Substitutions in a nanobody against a FeoA-like domain

The target is a ferrous iron transporter FeoA-like domain-containing protein from Pseudomonadota.

Target sequence: MDLSDLKPNEKAVIQSISTDAPGVERLMMMGLVEGTEIVFVRASLGGDPLEFQVYGTALSLRKEQAQQFKIEPIPING

Starting nanobody, numbered sequentially along the chain: EVQLVESGGGLVQAGGSLRLSCVASGIGASLDRMAWYRQPPGNERDWVATIINGYEVFADSVKGRFTVSRDNAKNTLYLQMNSLEPEDTATYYCWDQPNGIWGQGTLVTVSS

Predicted starting complex, target first:
Amino acid sequence: MDLSDLKPNEKAVIQSISTDAPGVERLMMMGLVEGTEIVFVRASLGGDPLEFQVYGTALSLRKEQAQQFKIEPIPING
Amino acid sequence: EVQLVESGGGLVQAGGSLRLSCVASGIGASLDRMAWYRQPPGNERDWVATIINGYEVFADSVKGRFTVSRDNAKNTLYLQMNSLEPEDTATYYCWDQPNGIWGQGTLVTVSS
Repeated sequence: MDLSDLKPNEKAVIQSISTDAPGVERLMMMGLVEGTEIVFVRASLGGDPLEFQVYGTALSLRKEQAQQFKIEPIPING
Repeated sequence: EVQLVESGGGLVQAGGSLRLSCVASGIGASLDRMAWYRQPPGNERDWVATIINGYEVFADSVKGRFTVSRDNAKNTLYLQMNSLEPEDTATYYCWDQPNGIWGQGTLVTVSS
């Protein structure tokens, strides 16, 4: 299961990261690392890019990038 | 401001168990969004476990061997480590996610 599988307002913890897409290493430097909580906000018109939130910071990922982040979903009751 | 103090590290033989503590203190301290990381000698800091509002996620390398718990009355987060292997040798850190605060770390050495 990866970040591209989330629905709006769903939360997850990043489990592992592959670097098979451009820009993934930069996203890791911006805080998308293993153990980090992330929330899916919405998809753009046409389904790409995808907008996420990490600690109140909005980040846009292309679907190719989002697929590099393996995740575990968590309950929204938070 | 938030401060974190880890303790409970030491020397243990392979197959053994050890329980680490992380005491959180200061204004704004809570145990709601915390994590454990570890840094093996000469290597990068690795994620171990994340706790979010009582929900717990573990790295694949420690699943089934490590558990977490907390004592809100003592404002303390615990990491219970069982079936320890030499590869678990590292300095273990707790991390307060909302404030971005790390503890000083506690060294765990697992001998064969």

All structures and effects on binding here are computed estimates, and none has been tested by experiment.

We begin with two substitutions in the binder, valine 57 to threonine and glutamine 97 to methionine. This mutant is predicted to be far less able to bind the target. In the starting design, Val57 in CDR2 rests against the target's Val13 and Glu72, and Gln97 in CDR3 against the target's Tyr55. Threonine puts a hydroxyl beside a hydrophobic side chain, which may be costly, but the mutant has no reliable bound structure in which to check.

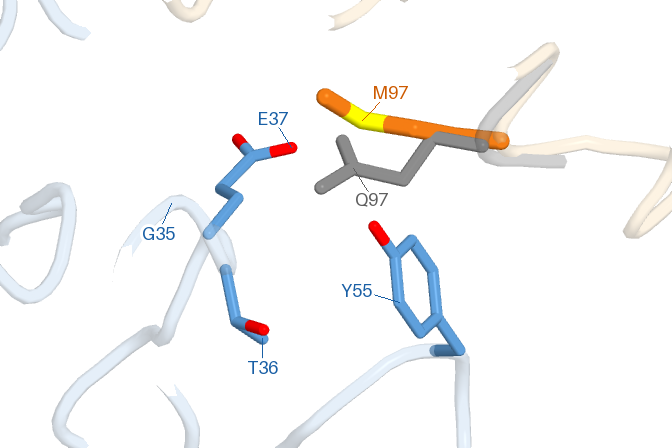
Glutamine 97 to methionine on the earlier pose, with the old side chain gray, the new one orange, and target residues including Glu37 and Tyr55 blue. Each close-up shows one of several predicted models, with close polar atoms joined by dashes; a bond that most other predictions lack is treated as absent in the text.

Arginine 33 to glutamate, isoleucine 52 to tyrosine and glutamine 97 to phenylalanine: a much worse binder, by prediction. Arg33 in CDR1 forms a salt bridge with the target's Glu37, and Ile52 in CDR2 touches the target's Glu37 and Ile74. The new arrangement is uncertain, but replacing that bridge with two facing acids could cause repulsion, and the added rings could crowd the site.

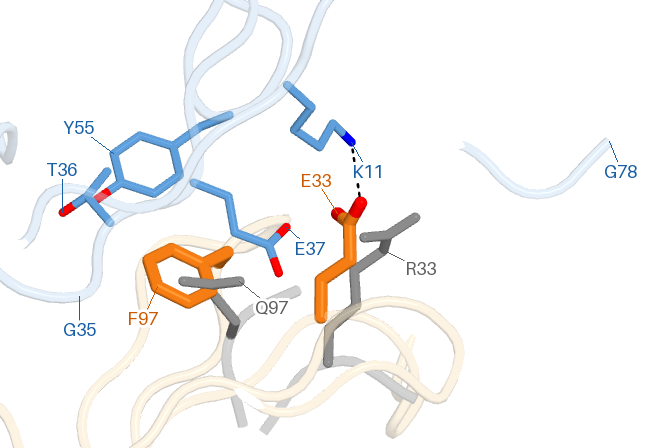
Glutamine 97 to phenylalanine and arginine 33 to glutamate, near target Lys11, Glu37 and Tyr55.

If tyrosine 55 to tryptophan, valine 57 to tyrosine and glutamine 97 to alanine are engineered in, the target is expected to find a far looser partner. The binder has its own Tyr55, in CDR2, lying against the target's Ile74 and Pro75. Enlarging both it and Val57 may overfill that area, while alanine offers little to the target's tyrosine. No convincing complex emerges, and we stay with the starting design.

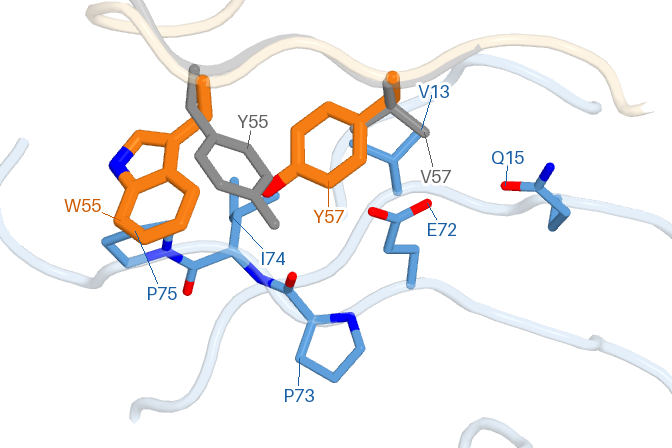
Valine 57 to tyrosine and tyrosine 55 to tryptophan on the earlier pose, near target Val13, Glu72 and Ile74.

Under phenylalanine 58 to asparagine and glutamine 97 to lysine, the modeled interface becomes stronger. Position 58 in CDR2 hydrogen-bonds to the target's Gln15 through its backbone, a bond that survives the change of side chain. Lys97 keeps the contact with the target's Tyr55 and adds a hydrogen bond to the backbone of target Gly35. That bond may help, though we cannot separate the two substitutions. Both go into what I will call the working design.

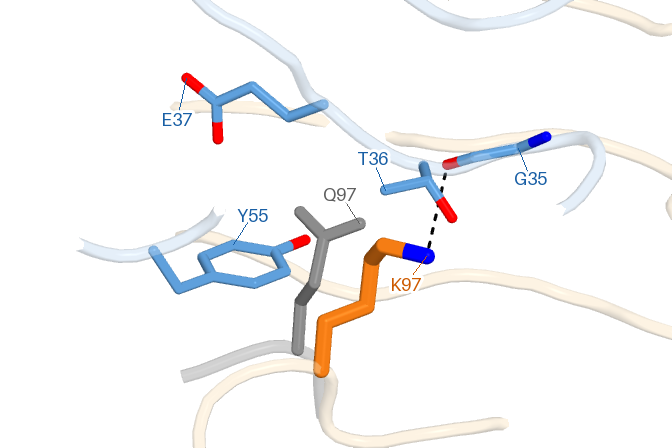
Glutamine 97 to lysine, near target Gly35, Glu37 and Tyr55.

The next mutant combines arginine 33 to serine, asparagine 53 to aspartate and lysine 97 back to glutamine, and is predicted to be better able to bind. Arg33, for all its salt bridge, sits near the target's positive Lys11. Serine removes that like-charge pairing, hydrogen-bonds to target Glu37 and touches target Tyr55. In CDR2, Asp53 trades asparagine's contacts with target Gly78 for a salt bridge to Lys11. Gln97 gives up lysine's bond to Gly35, but bonds to the backbone of Glu37 and packs against both that residue and the target's Tyr55.

Elsewhere, the binder's Ile52 gains contact with target Val13, its Tyr55 now touches and hydrogen-bonds to target Glu72, and its Asn58 loses the bond to Gln15. Better charge matching around Lys11 is a plausible reason for the gain, and all three substitutions are carried forward.

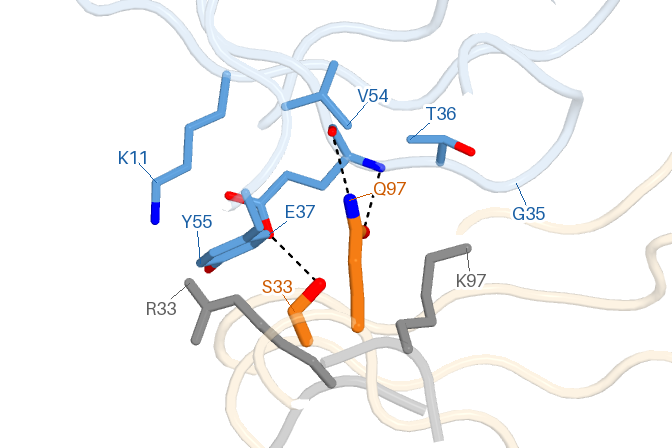
Lysine 97 to glutamine and arginine 33 to serine, near target Lys11, Glu37 and Tyr55.

Aspartate 53 back to asparagine, alone: a far worse binder in the prediction, with no dependable bound position. The two side chains are nearly the same shape, but the neutral amide cannot form a salt bridge with the target's Lys11. Asparagine served earlier, when Arg33 supplied a different bridge, so I infer that this version of the binder has come to rely on the charge at 53.

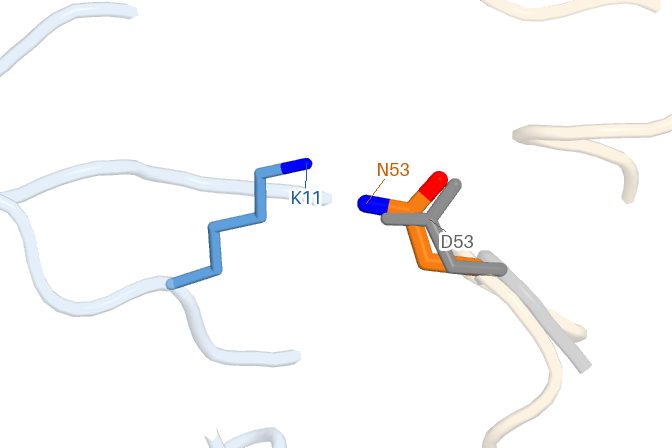
Aspartate 53 to asparagine on the earlier pose, beside target Lys11.

With threonine 50 to isoleucine, isoleucine 52 to leucine and tyrosine 55 to isoleucine, the target is expected to find a much looser partner. Thr50 in CDR2 both touches the target's Val13 and hydrogen-bonds to the backbone of its Gly35. The mutant cannot be placed with confidence, but it lacks the hydroxyls at both 50 and 55, which may matter more than any added hydrophobic surface.

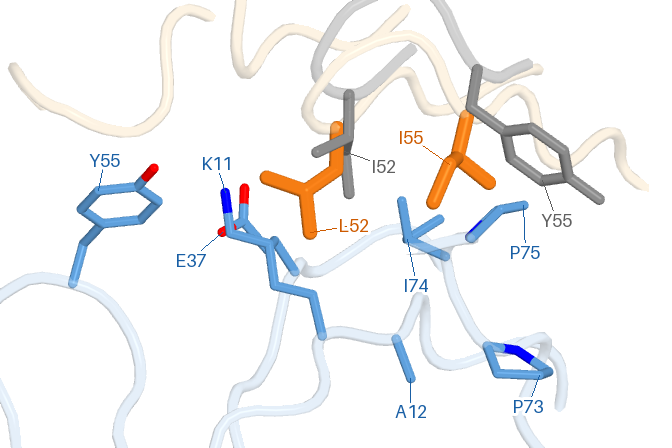
Isoleucine 52 to leucine and tyrosine 55 to isoleucine on the earlier pose, near target Glu37, Ile74 and Pro75.

Under isoleucine 52 to phenylalanine and tyrosine 55 to arginine, the computed interface becomes far weaker, and its geometry is unresolved. Arginine could in principle pair with the target's Glu72, but may cover Ile74 and Pro75 less well than a ring does. Phenylalanine may also be too bulky for isoleucine's place among target Val13, Glu37 and Ile74.

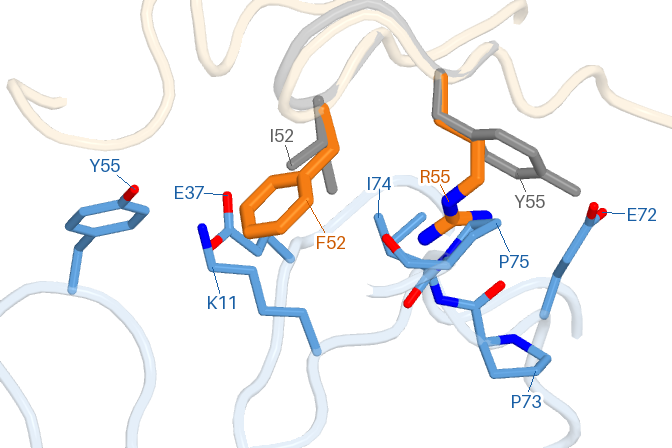
Isoleucine 52 to phenylalanine and tyrosine 55 to arginine on the earlier pose, near target Glu37, Glu72 and Ile74.

Serine 33 to aspartate, glutamine 97 to threonine and proline 98 to tyrosine are predicted to leave the binder much less able to bind. All three original residues touch the target's Tyr55. Without a trustworthy structure we can only reason from chemistry: aspartate may repel target Glu37, threonine may be too short to reach its backbone, and losing proline may loosen CDR3.

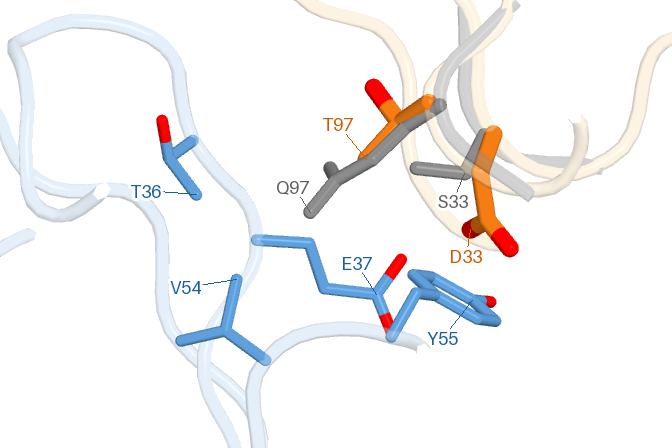
Glutamine 97 to threonine and serine 33 to aspartate on the earlier pose, near target Glu37 and Tyr55.

Isoleucine 52 to methionine with glutamine 97 to tyrosine: a far poorer predicted binder, with no settled place on the target. Methionine replaces a compact branched side chain with a long flexible one. Tyrosine is unlikely to reproduce glutamine's hydrogen bond to the backbone of target Glu37. Either could be responsible.

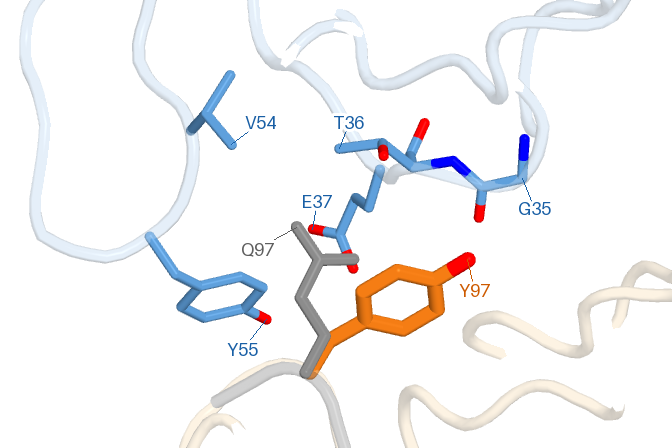
Glutamine 97 to tyrosine on the earlier pose, near target Glu37 and Tyr55.

If isoleucine 52 to valine is introduced alone, the target is expected to find a tighter partner. Valine keeps the contacts with target Glu37 and Ile74 and loses the one with Val13, so the contacts do not explain the gain. Perhaps the same branched shape, one carbon smaller, fits more comfortably. Val52 joins the working design.

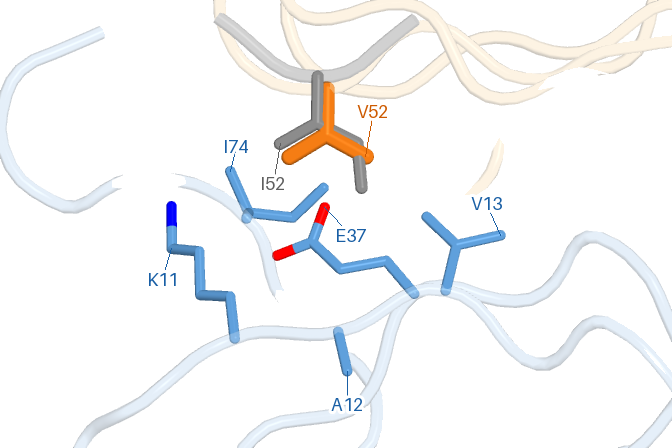
Isoleucine 52 to valine, near target Val13, Glu37 and Ile74.

Under tyrosine 55 to threonine, valine 57 to serine and asparagine 58 to glycine, the predicted interface becomes much weaker. Asn58 only grazes the target's Gln15, but Val57 now contacts target Val13, Gln15 and Glu72, and the binder's Tyr55 spans Glu72, Ile74 and Pro75. Shrinking all three probably removes too much packing surface, although no reliable complex is available to show it.

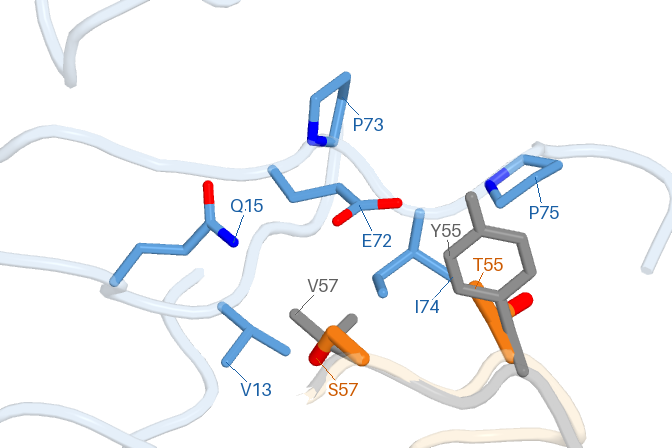
Valine 57 to serine and tyrosine 55 to threonine on the earlier pose, near target Val13, Glu72 and Ile74.

The mutant with threonine 50 to methionine and aspartate 53 to glutamate is computed to be far less able to bind, and its placement is doubtful. Glutamate keeps the charge that pairs with the target's Lys11, though on a longer arm. Methionine adds bulk beside target Val13 and has no hydroxyl for the Gly35 backbone. We cannot tell whether glutamate alone would be tolerated.

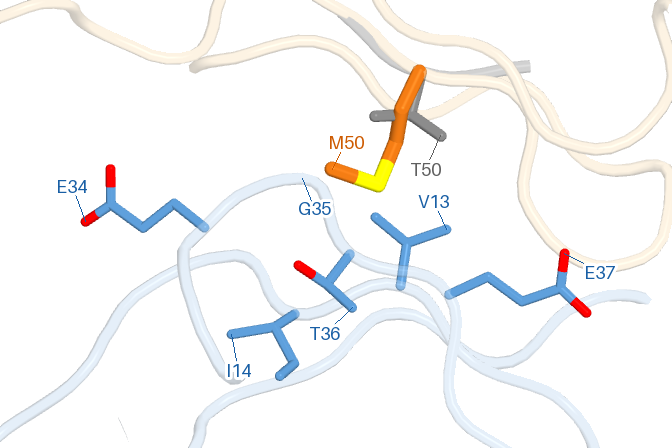
Threonine 50 to methionine on the earlier pose, near target Val13 and Gly35.

Serine 33 to arginine, glycine 54 to aspartate and glutamine 97 to leucine: a much worse binder, as modeled, with no clear way of docking. Arginine, workable in the earlier designs, may bring positive charge back near the target's Lys11, and leucine's side chain cannot bond to target Glu37. Gly54 makes no consistent target contact, but its flexibility could matter to the shape of CDR2.

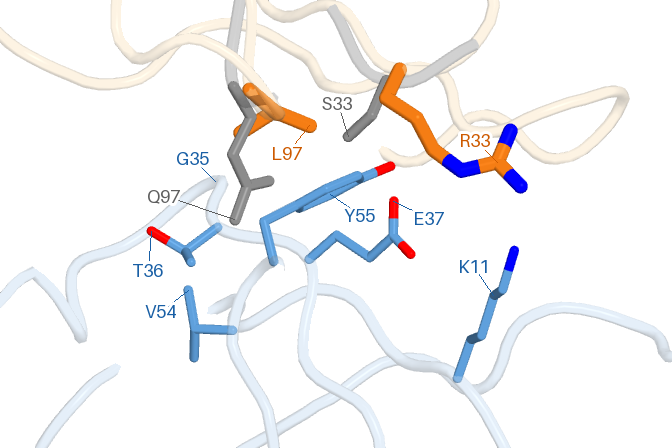
Glutamine 97 to leucine and serine 33 to arginine on the earlier pose, near target Lys11, Glu37 and Tyr55.

Given valine 52 to leucine, aspartate 53 to tyrosine and glutamine 97 to serine, the target is expected to find a far looser partner. The new contacts cannot be determined. Tyrosine removes the charge facing target Lys11, a loss that proved costly on its own, while leucine enlarges position 52 and serine shortens the reach toward target Glu37.

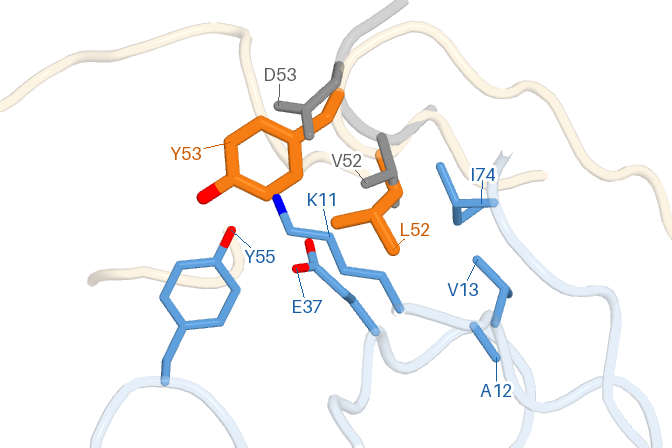
Valine 52 to leucine and aspartate 53 to tyrosine on the earlier pose, near target Lys11, Glu37 and Ile74.

Under valine 57 to lysine and tryptophan 95 to glutamine, the modeled interface becomes far weaker, with no credible bound arrangement. Lysine might reach the target's Glu72, but would place a charge near hydrophobic Val13. Trp95 in CDR3 only brushes target Gly35 and Thr36, so any cost there may come from its role within the nanobody itself.

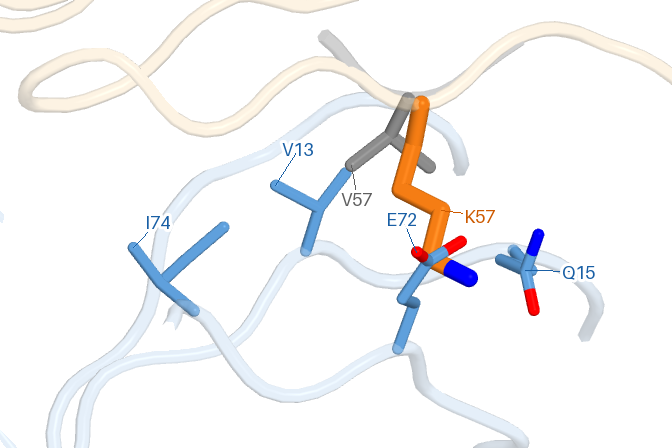
Valine 57 to lysine on the earlier pose, near target Val13, Gln15 and Glu72.

The tyrosine 55 to leucine mutant is predicted to be less able to bind. Leucine still lies against the target's Ile74 and Pro75, but loses both the packing and the hydrogen bond with Glu72. This suggests that hydrophobic contact does only part of the job, and that tyrosine's reach and hydroxyl add to it. The working design keeps its tyrosine.

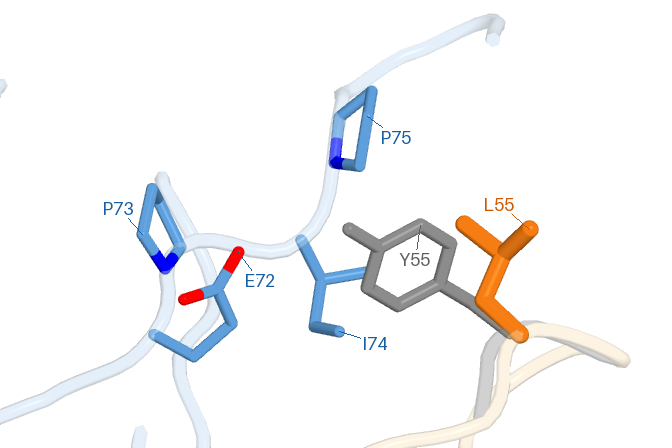
Tyrosine 55 to leucine, near target Glu72, Ile74 and Pro75.

The best design overall therefore differs from the start by arginine 33 to serine, isoleucine 52 to valine, asparagine 53 to aspartate and phenylalanine 58 to asparagine. It is predicted to bind far better than the start, with a confidently modeled interface.

Final sequence: EVQLVESGGGLVQAGGSLRLSCVASGIGASLDSMAWYRQPPGNERDWVATIVDGYEVNADSVKGRFTVSRDNAKNTLYLQMNSLEPEDTATYYCWDQPNGIWGQGTLVTVSS

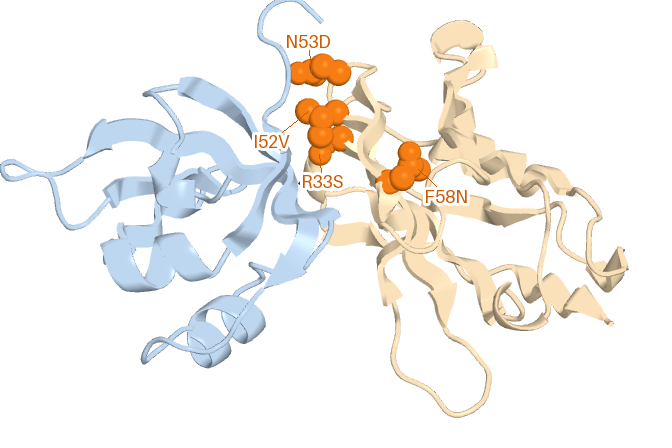
The final complex, with the target pale blue, the binder pale orange and side chains that differ from the start as orange spheres.

So what does this target want? The clearest preferences in the predictions come from single substitutions in the binder: aspartate at 53 to pair with the target's Lys11, compact valine at 52 against its Glu37 and Ile74, and tyrosine at 55 to cover its Ile74 and Pro75 while bonding to Glu72.

With less direct evidence, the predictions favor neutral hydrogen-bonding residues at 33 and 97, serine and glutamine, facing target Glu37 and joining Pro98 against target Tyr55. Thr50 and Val57 supply small branched side chains around target Val13, with threonine also bonding to Gly35. The binder's framework contributes too, though it was never varied: Tyr37 bonds to the backbone of target Glu34, and Trp47 lies across Val13, Gln15, Glu34 and Gly35.

The predictions argue against neutralizing position 53 in this design or giving up the bond from 55 to Glu72. More tentatively, since these changes came only in combinations, they discourage extra bulk at 50, 52 and 57, an acid at 33, and stripping the hydrogen-bonding group from 97.